User: What surface of the target, an archaeal S-adenosylmethionine decarboxylase proenzyme, does this minibinder cover?

Target: MKIEVGIQVISEICGCNPDIISKKEVLGPLLDKIVEEVGLTVLTHRHHQFKPGGVTSFYMLAESHLALHTWPEYGYCALDIFTCGDRNKALEASRRISKVLEAEDVKERVISRGVEEFEQKIKIKKAVTAFH

Starting binder: GKMTKEEVIKAVEEAIEELKKYSPEDAEIVKKMLDLLKEAKFDEALRLYWKHVELAGKYVNVMLLIMLAFVVLEEEDEKEEAKKAS

Backbone model:
Amino acid sequence: MKIEVGIQVISEICGCNPDIISKKEVLGPLLDKIVEEVGLTVLTHRHHQFKPGGVTSFYMLAESHLALHTWPEYGYCALDIFTCGDRNKALEASRRISKVLEAEDVKERVISRGVEEFEQKIKIKKAVTAFH
Amino acid sequence: GKMTKEEVIKAVEEAIEELKKYSPEDAEIVKKMLDLLKEAKFDEALRLYWKHVELAGKYVNVMLLIMLAFVVLEEEDEKEEAKKAS
Repeated sequence: MKIEVGIQVISEICGCNPDIISKKEVLGPLLDKIVEEVGLTVLTHRHHQFKPGGVTSFYMLAESHLALHTWPEYGYCALDIFTCGDRNKALEASRRISKVLEAEDVKERVISRGVEEFEQKIKIKKAVTAFH
Repeated sequence: GKMTKEEVIKAVEEAIEELKKYSPEDAEIVKKMLDLLKEAKFDEALRLYWKHVELAGKYVNVMLLIMLAFVVLEEEDEKEEAKKAS
């Protein structure tokens, strides 16, 4: 019997190009392309624009997620990827994102995760799957 | 189908009640995130999310509902702002 092991990739991405991370019209298509090319299945997503600059991007993936927030004023981005069973795609997405952002330095943490028993009562799978 | 604003809020509230039985401290953080989203304080809600980003891996389903709430509520807020501009 396989034991399902999830991971969370948390990255602090420093020295990013402010011109890339300020506007969703620039950043959004770059992220969309990476997520597609890595082979992540997107159920829904949103790029949210902050004033005067900064973007938060959420991707709800099949039983996983990818979230990025940018602070152009600091050249800084925070990345959060959770995946169940496909860690290579998560790590590849993280590497491609840092490259596209032209990061000078990245601090990455990879954390092993399990699903808590009480979360089995939470019916997120039905709600998220409805976007398929 | 697609969740309404009311449906996603109810789903997050129910998830918070389950989380509260497990960790009252973490449930309070998630409740504050939801409260900020309900008040259309999206920047503040996201800052709180990133302050506690480890929760997104610790309570995957709870925090996916928070992300869904952000998507639904922010999209609804944009529609309401567009109506005021027209």

Reply: It covers a face of beta strands, nearby loops and the target's partly helical C-terminal tail. Every structure and outcome here comes from prediction, with no binding measured. Each round's swaps are made in the binder and compared with the baseline, the best design so far.

User: Evaluate E18A with D43N: better binder, worse, or equivalent?

Reply: Equivalent, by prediction. In helix 1, Ala18 trades a salt bridge with target Lys121 for packing on target Phe118. In helix 3, Asn43 loses its hold on target Phe50. Neither old contact seems essential, and the baseline stays.

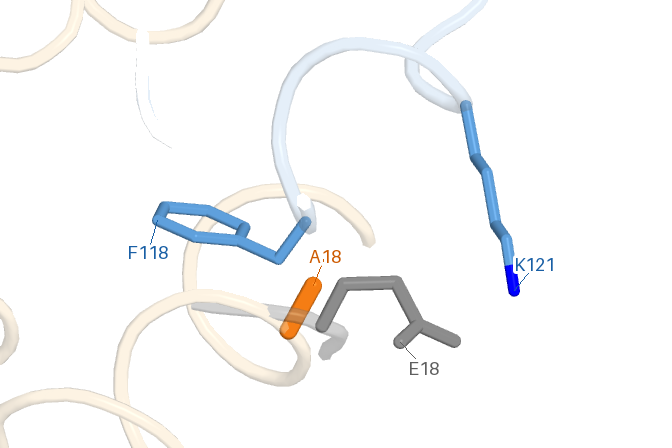
E18A near target Phe118 and Lys121, with the old side chain gray, the new one orange and target residues blue. Only one of the repeated predictions is pictured each time, with dashes for its possible hydrogen bonds; only those that persist from model to model count as bonds in the text.

User: Does binding get worse or better with G1N and V60L?

Reply: Most likely neither. The binder's first residue only grazes target Ala130 either way. In helix 5, Leu60 keeps valine's packing on target Phe82 and backbone hydrogen bond to target Glu119. It also reaches target Val115, without apparent benefit.

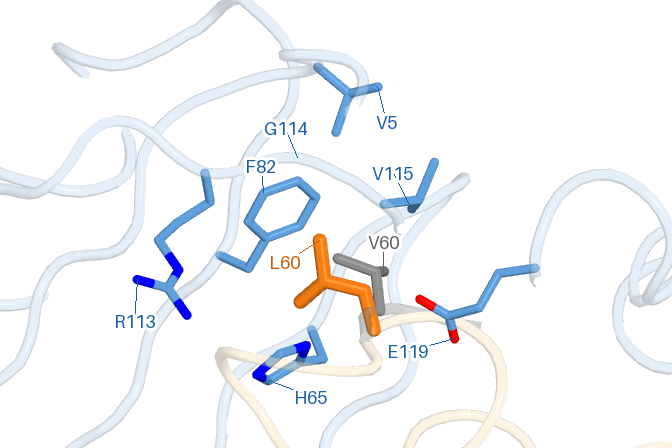
V60L beside target Phe82, Val115 and Glu119.

User: K58R with L68F: keep or toss?

Reply: Predicted binding is about unchanged, so the baseline stands. Binder Phe68 extends leucine's contact with target Phe131 to Met60, Ala127 and Val128. However, Arg58 in helix 4 puts positive charge near target Arg113, which may offset that packing.

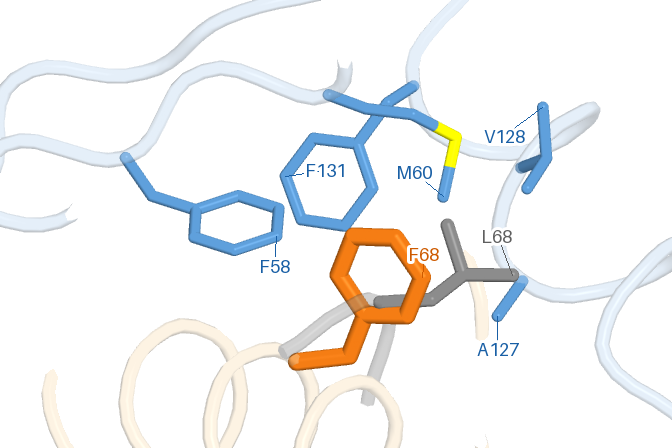
L68F among target Met60, Ala127, Val128 and Phe131.

User: Would L65V with E74K make a stronger or weaker binder?

Reply: Neither; the prediction is comparable. In helix 5, the smaller Val65 keeps target Ile124 but loses Ile122. Lys74 gives up the salt bridge to target Arg46 and the hydrogen bond to target His48, while still lying against that histidine. Even charge reversal appears tolerable here.

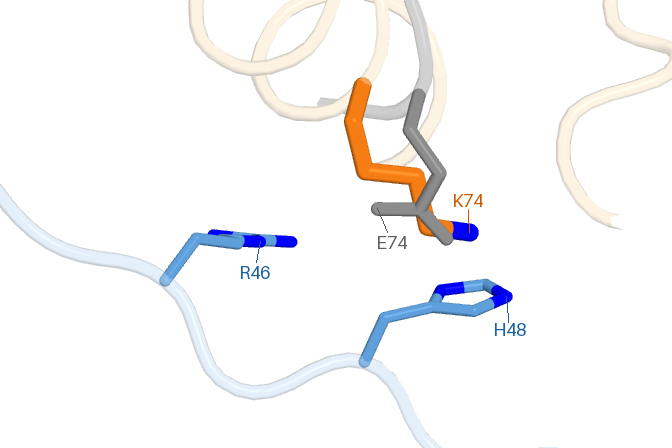
E74K beside target Arg46 and His48.

User: Evaluate L46E with E54S.

Reply: A far worse binder in prediction, with no reliable placement on the target. Binder Leu46 packs against target Phe50, Thr56 and Phe58, where burying a carboxylate would probably be costly. Serine also cannot reproduce binder Glu54's salt bridge to target Arg109, so either swap could contribute.

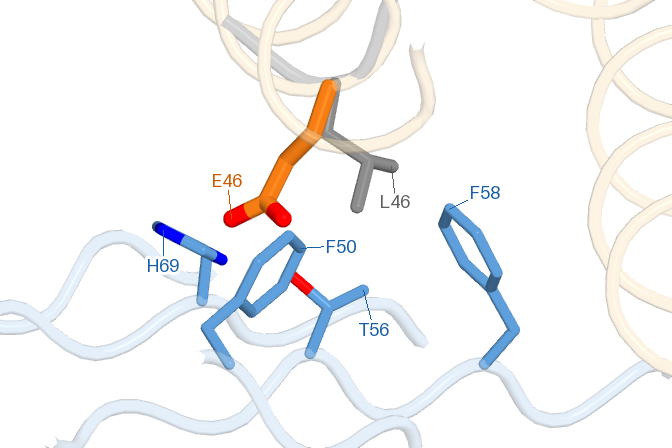
L46E overlaid on the baseline pose, near target Phe50, Thr56 and Phe58.

User: Is binding worse or better with R47Y and A56T?

Reply: Far worse, most likely, and the binder's position becomes uncertain. In the baseline, binder Arg47 just brushes target Trp71, and binder Ala56 skims target Gln8, His65 and Asp80. Such light contacts don't explain the result, though branched threonine might crowd a space that fits alanine.

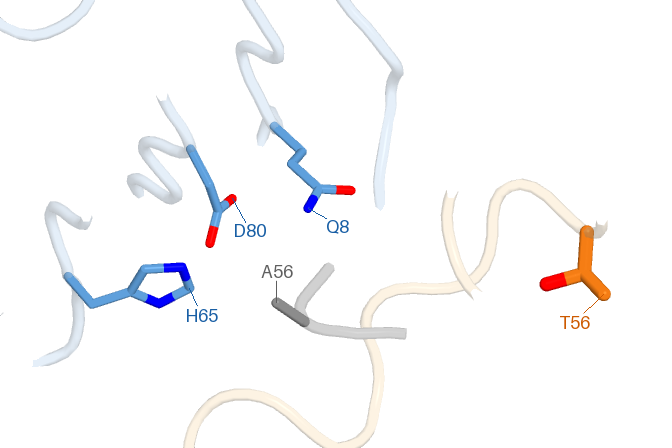
A56T overlaid on the baseline pose, near target Gln8, His65 and Asp80.

User: Y22Q with Y49L: keep or toss?

Reply: Toss; predicted binding worsens. Binder Tyr22 hydrogen-bonds to target Glu116 and packs against it and Phe118, while binder Tyr49 hydrogen-bonds to target Asp80. Neither replacement holds a steady contact. Tyrosine's long reach to these acidic residues may matter at either site.

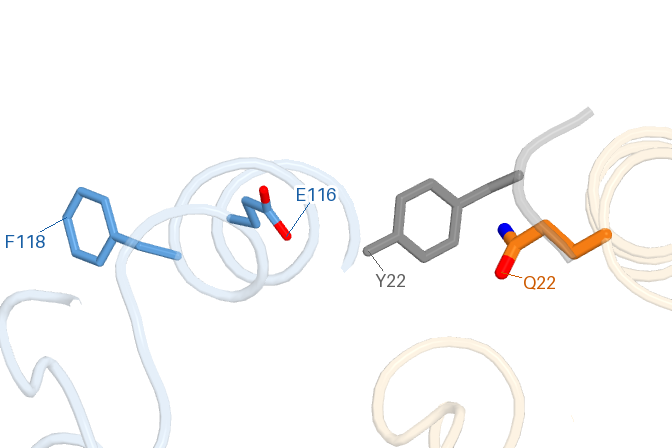
Y22Q near target Glu116 and Phe118.

User: Would W50H with M67Q be stronger or weaker?

Reply: Weaker, as modelled. Trp50 in helix 3 spreads across the target's strands, including Ala67, Leu68, His69 and Ala78, whereas histidine retains only target Trp71. Binder Gln67 keeps methionine's contact with target Phe58 but loses His65. Reduced nonpolar coverage is a plausible cause.

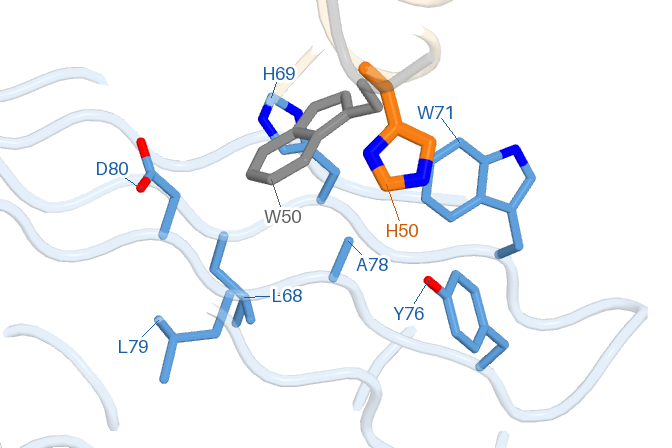
W50H near target Leu68, His69, Trp71 and Ala78.

User: Evaluate N61H with E81K.

Reply: A better binder by prediction, so both swaps enter the baseline. In helix 5, His61 preserves asparagine's hydrogen bonds to target Glu119 and packing on the tail's Ile122 and Ile124, and adds target Val115. Binder position 81 has no lasting target contact either way. The ring is the likelier contributor, though it isn't tested alone.

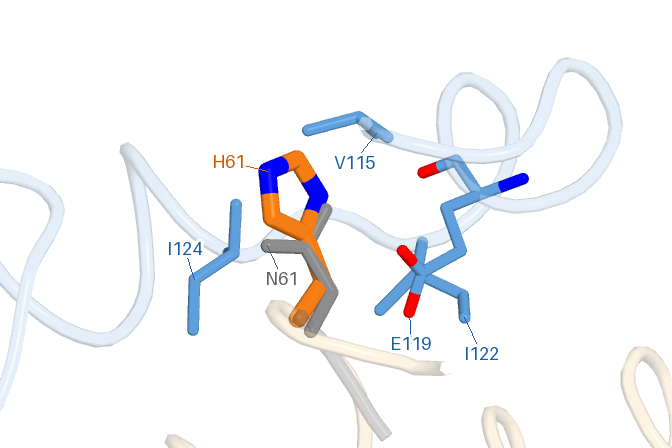
N61H among target Val115, Glu119, Ile122 and Ile124.

User: Does binding get worse or better with D43L and W50Q?

Reply: Worse, most likely. Binder Leu43 still touches target Phe50 but cannot make the hydrogen bond that aspartate has to target His48 in this baseline. Binder Gln50 only skims the strands that tryptophan covers, again suggesting a need for a broad ring.

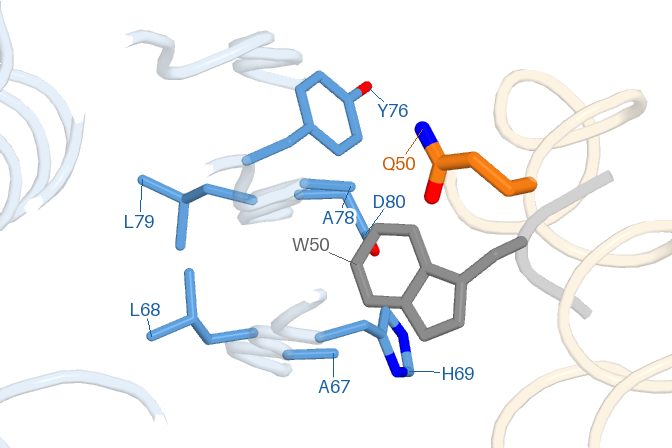
W50Q near target His69, Tyr76 and Ala78.

User: F42Q with E54T: keep or toss?

Reply: Toss; binding is expected to worsen. Binder position 42 hardly meets target His48 before or after. In helix 4, Thr54 retains the backbone hydrogen bond to target Arg113 but loses the salt bridge to target Arg109. That charge pair may matter, as may Phe42's support of the binder's own fold.

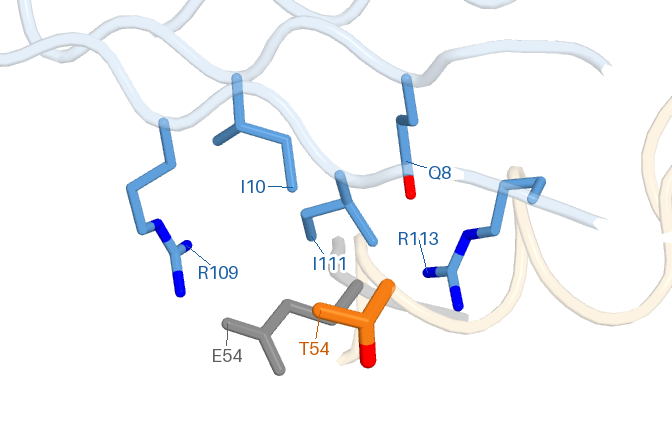
E54T near target Arg109 and Arg113.

User: Would Y22F with F42L be stronger or weaker?

Reply: Weaker, the prediction says. Without the hydroxyl, binder Phe22 keeps target Phe118 but leaves Glu116, and the start of helix 5 loses contacts with target Glu119. Binder Leu42 stays marginal to the interface. Tyrosine may suit this partly polar patch, but replacing Phe42 clouds the explanation.

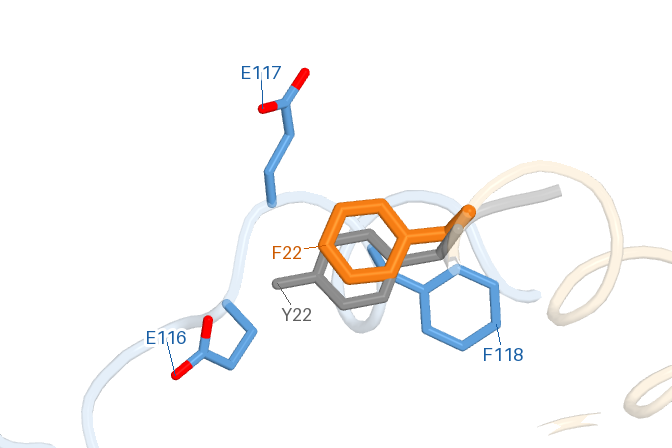
Y22F beside target Glu116 and Phe118.

User: Evaluate F70W with E74D.

Reply: A better binder, as computed, and both swaps carry forward. In helix 5, Trp70 keeps phenylalanine's contacts with target Arg46, His48 and Phe58 and adds His47 and Thr56. The shorter Asp74 still pairs with target Arg46 but loses the hydrogen bond to His48. The larger ring plausibly covers this strand face more fully.

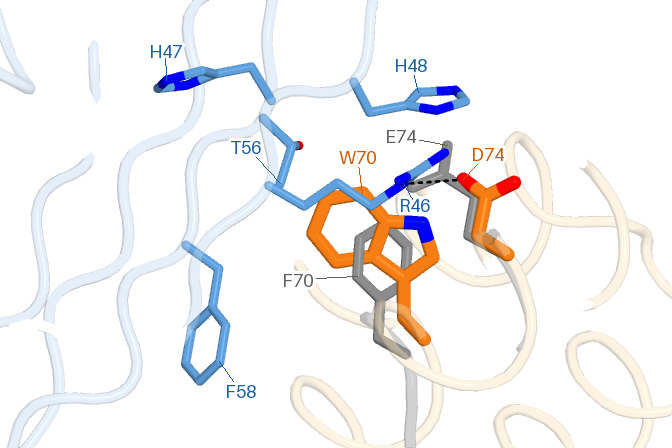
F70W and E74D against target Arg46, His47, His48, Thr56 and Phe58.

User: Is binding worse or better with H61Q and L68Q?

Reply: Worse, most likely. Binder Gln61 loses histidine's packing and hydrogen bond at target Glu119, only grazing the tail. Binder Gln68 gains contact with target Met60, but sets a polar amide against a greasy side chain. Either could be responsible.

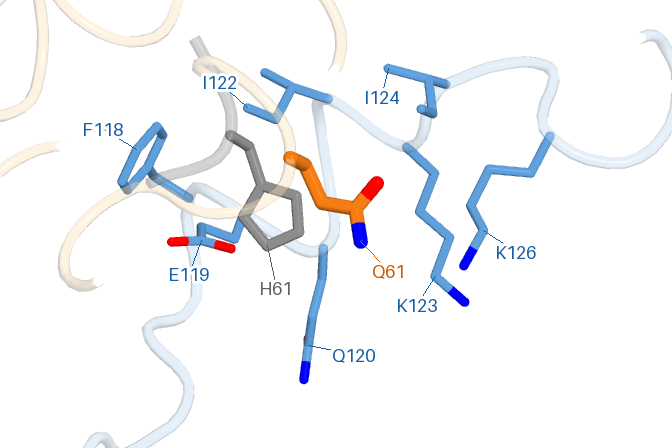
H61Q near target Glu119, Ile122 and Ile124.

User: D43S with V60D: keep or toss?

Reply: Predicted binding holds about level, so neither is adopted. Binder Ser43 preserves aspartate's contacts with target His48 and Phe50. Binder Asp60 gives up firm packing on target Phe82, and its neighbor His61 loses contacts with target Glu119. The contacts don't explain why this costs so little.

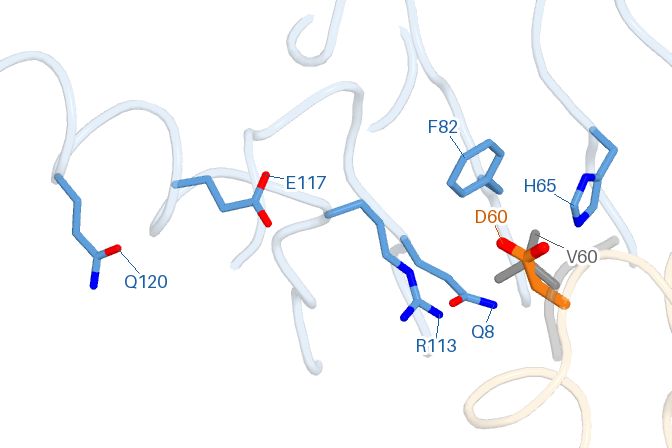
V60D near target Phe82 and Arg113.

User: Would E18V with W70M be stronger or weaker?

Reply: Weaker in prediction, and the binder shifts on the target. Binder Val18 touches target Phe118, where glutamate has no stable contact in this baseline. Binder Met70 leaves tryptophan's patch around target Arg46, His48 and Phe58 for Phe50. A flexible chain probably anchors there less well than a flat ring.

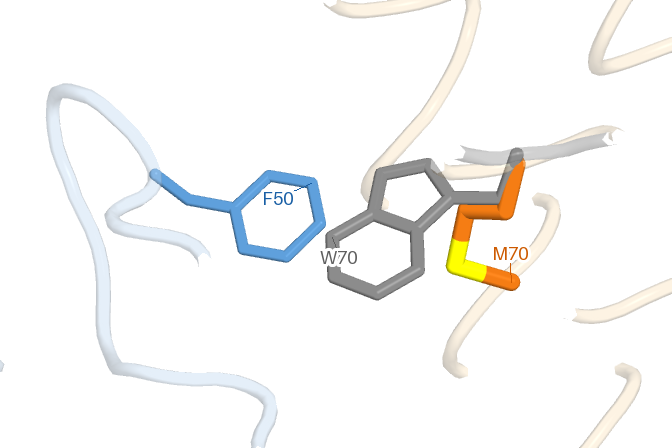
W70M near target Phe50, with the old binder overlaid on the new pose.

User: Evaluate V53Y with L64N.

Reply: A better binder by prediction, so both join the baseline. In helix 4, Tyr53 reaches target Ile10, which valine no longer holds. In helix 5, Asn64 gives up leucine's contact with target Phe58, stays against Met60 and His65, and hydrogen-bonds to target Ser64 and His65. Those partners probably make a polar side chain worthwhile, though the swaps' shares can't be separated.

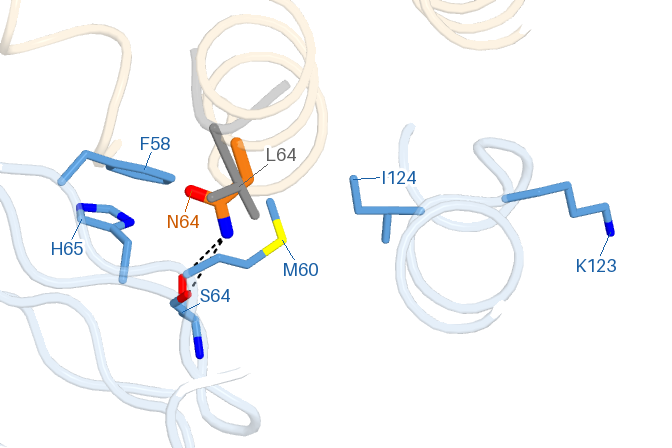
L64N beside target Met60, Ser64 and His65.

User: Does binding get worse or better with A45F and D74E?

Reply: Most likely neither, so the baseline stays. Binder position 45 remains off the interface. Binder Glu74 keeps the salt bridge to target Arg46 and regains the hydrogen bond to His48, while binder Glu75 loses its bridge to that arginine. This hints that Trp70 mattered more than Asp74 in their shared round.

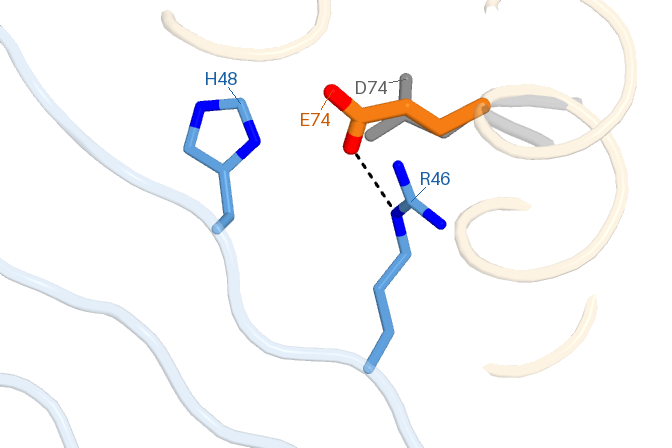
D74E beside target Arg46 and His48.

User: Which design comes out best, and what does this target want?

Reply: The best carries V53Y, N61H, L64N, F70W, E74D and E81K. It is predicted to bind far better than the start, with a confidently modelled interface.

Final binder: GKMTKEEVIKAVEEAIEELKKYSPEDAEIVKKMLDLLKEAKFDEALRLYWKHYELAGKYVHVMNLIMLAWVVLDEEDEKEKAKKAS

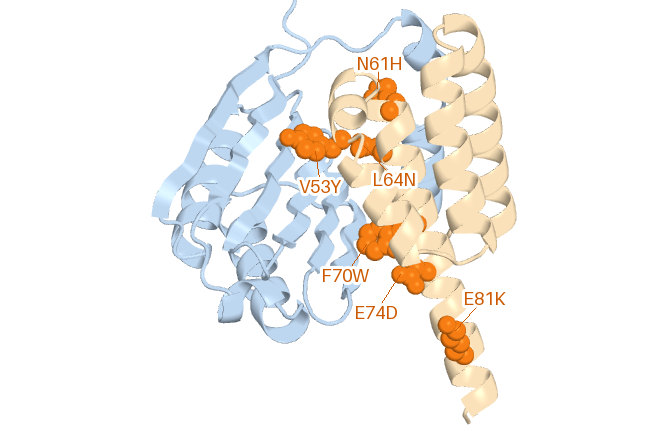
The final complex, with the target pale blue, the binder pale orange and side chains that differ from the start as orange spheres.

Because swaps come in pairs, individual preferences are inferences. On the target's strands, the predictions favor broad rings: binder Trp50 over target His69 and Ala78, binder Trp70 against target Arg46 and His48, and binder Tyr53 on target Ile10. They also favor a nonpolar binder Leu46 by target Phe50.

Toward the tail, they favor binder Tyr22 at target Glu116 and Phe118, and binder His61 at target Glu119. Binder Asn64 supplies hydrogen bonds to target Ser64 and His65. Acidic binder residues surround target Arg46, though position 74 looks flexible, as does position 60.

The predictions argue against shrinking either tryptophan, putting charge at binder position 46, or replacing binder Tyr22, Phe42 or Glu54. They also disfavor R47Y with A56T, a reminder that residues with little target contact aren't necessarily free to change.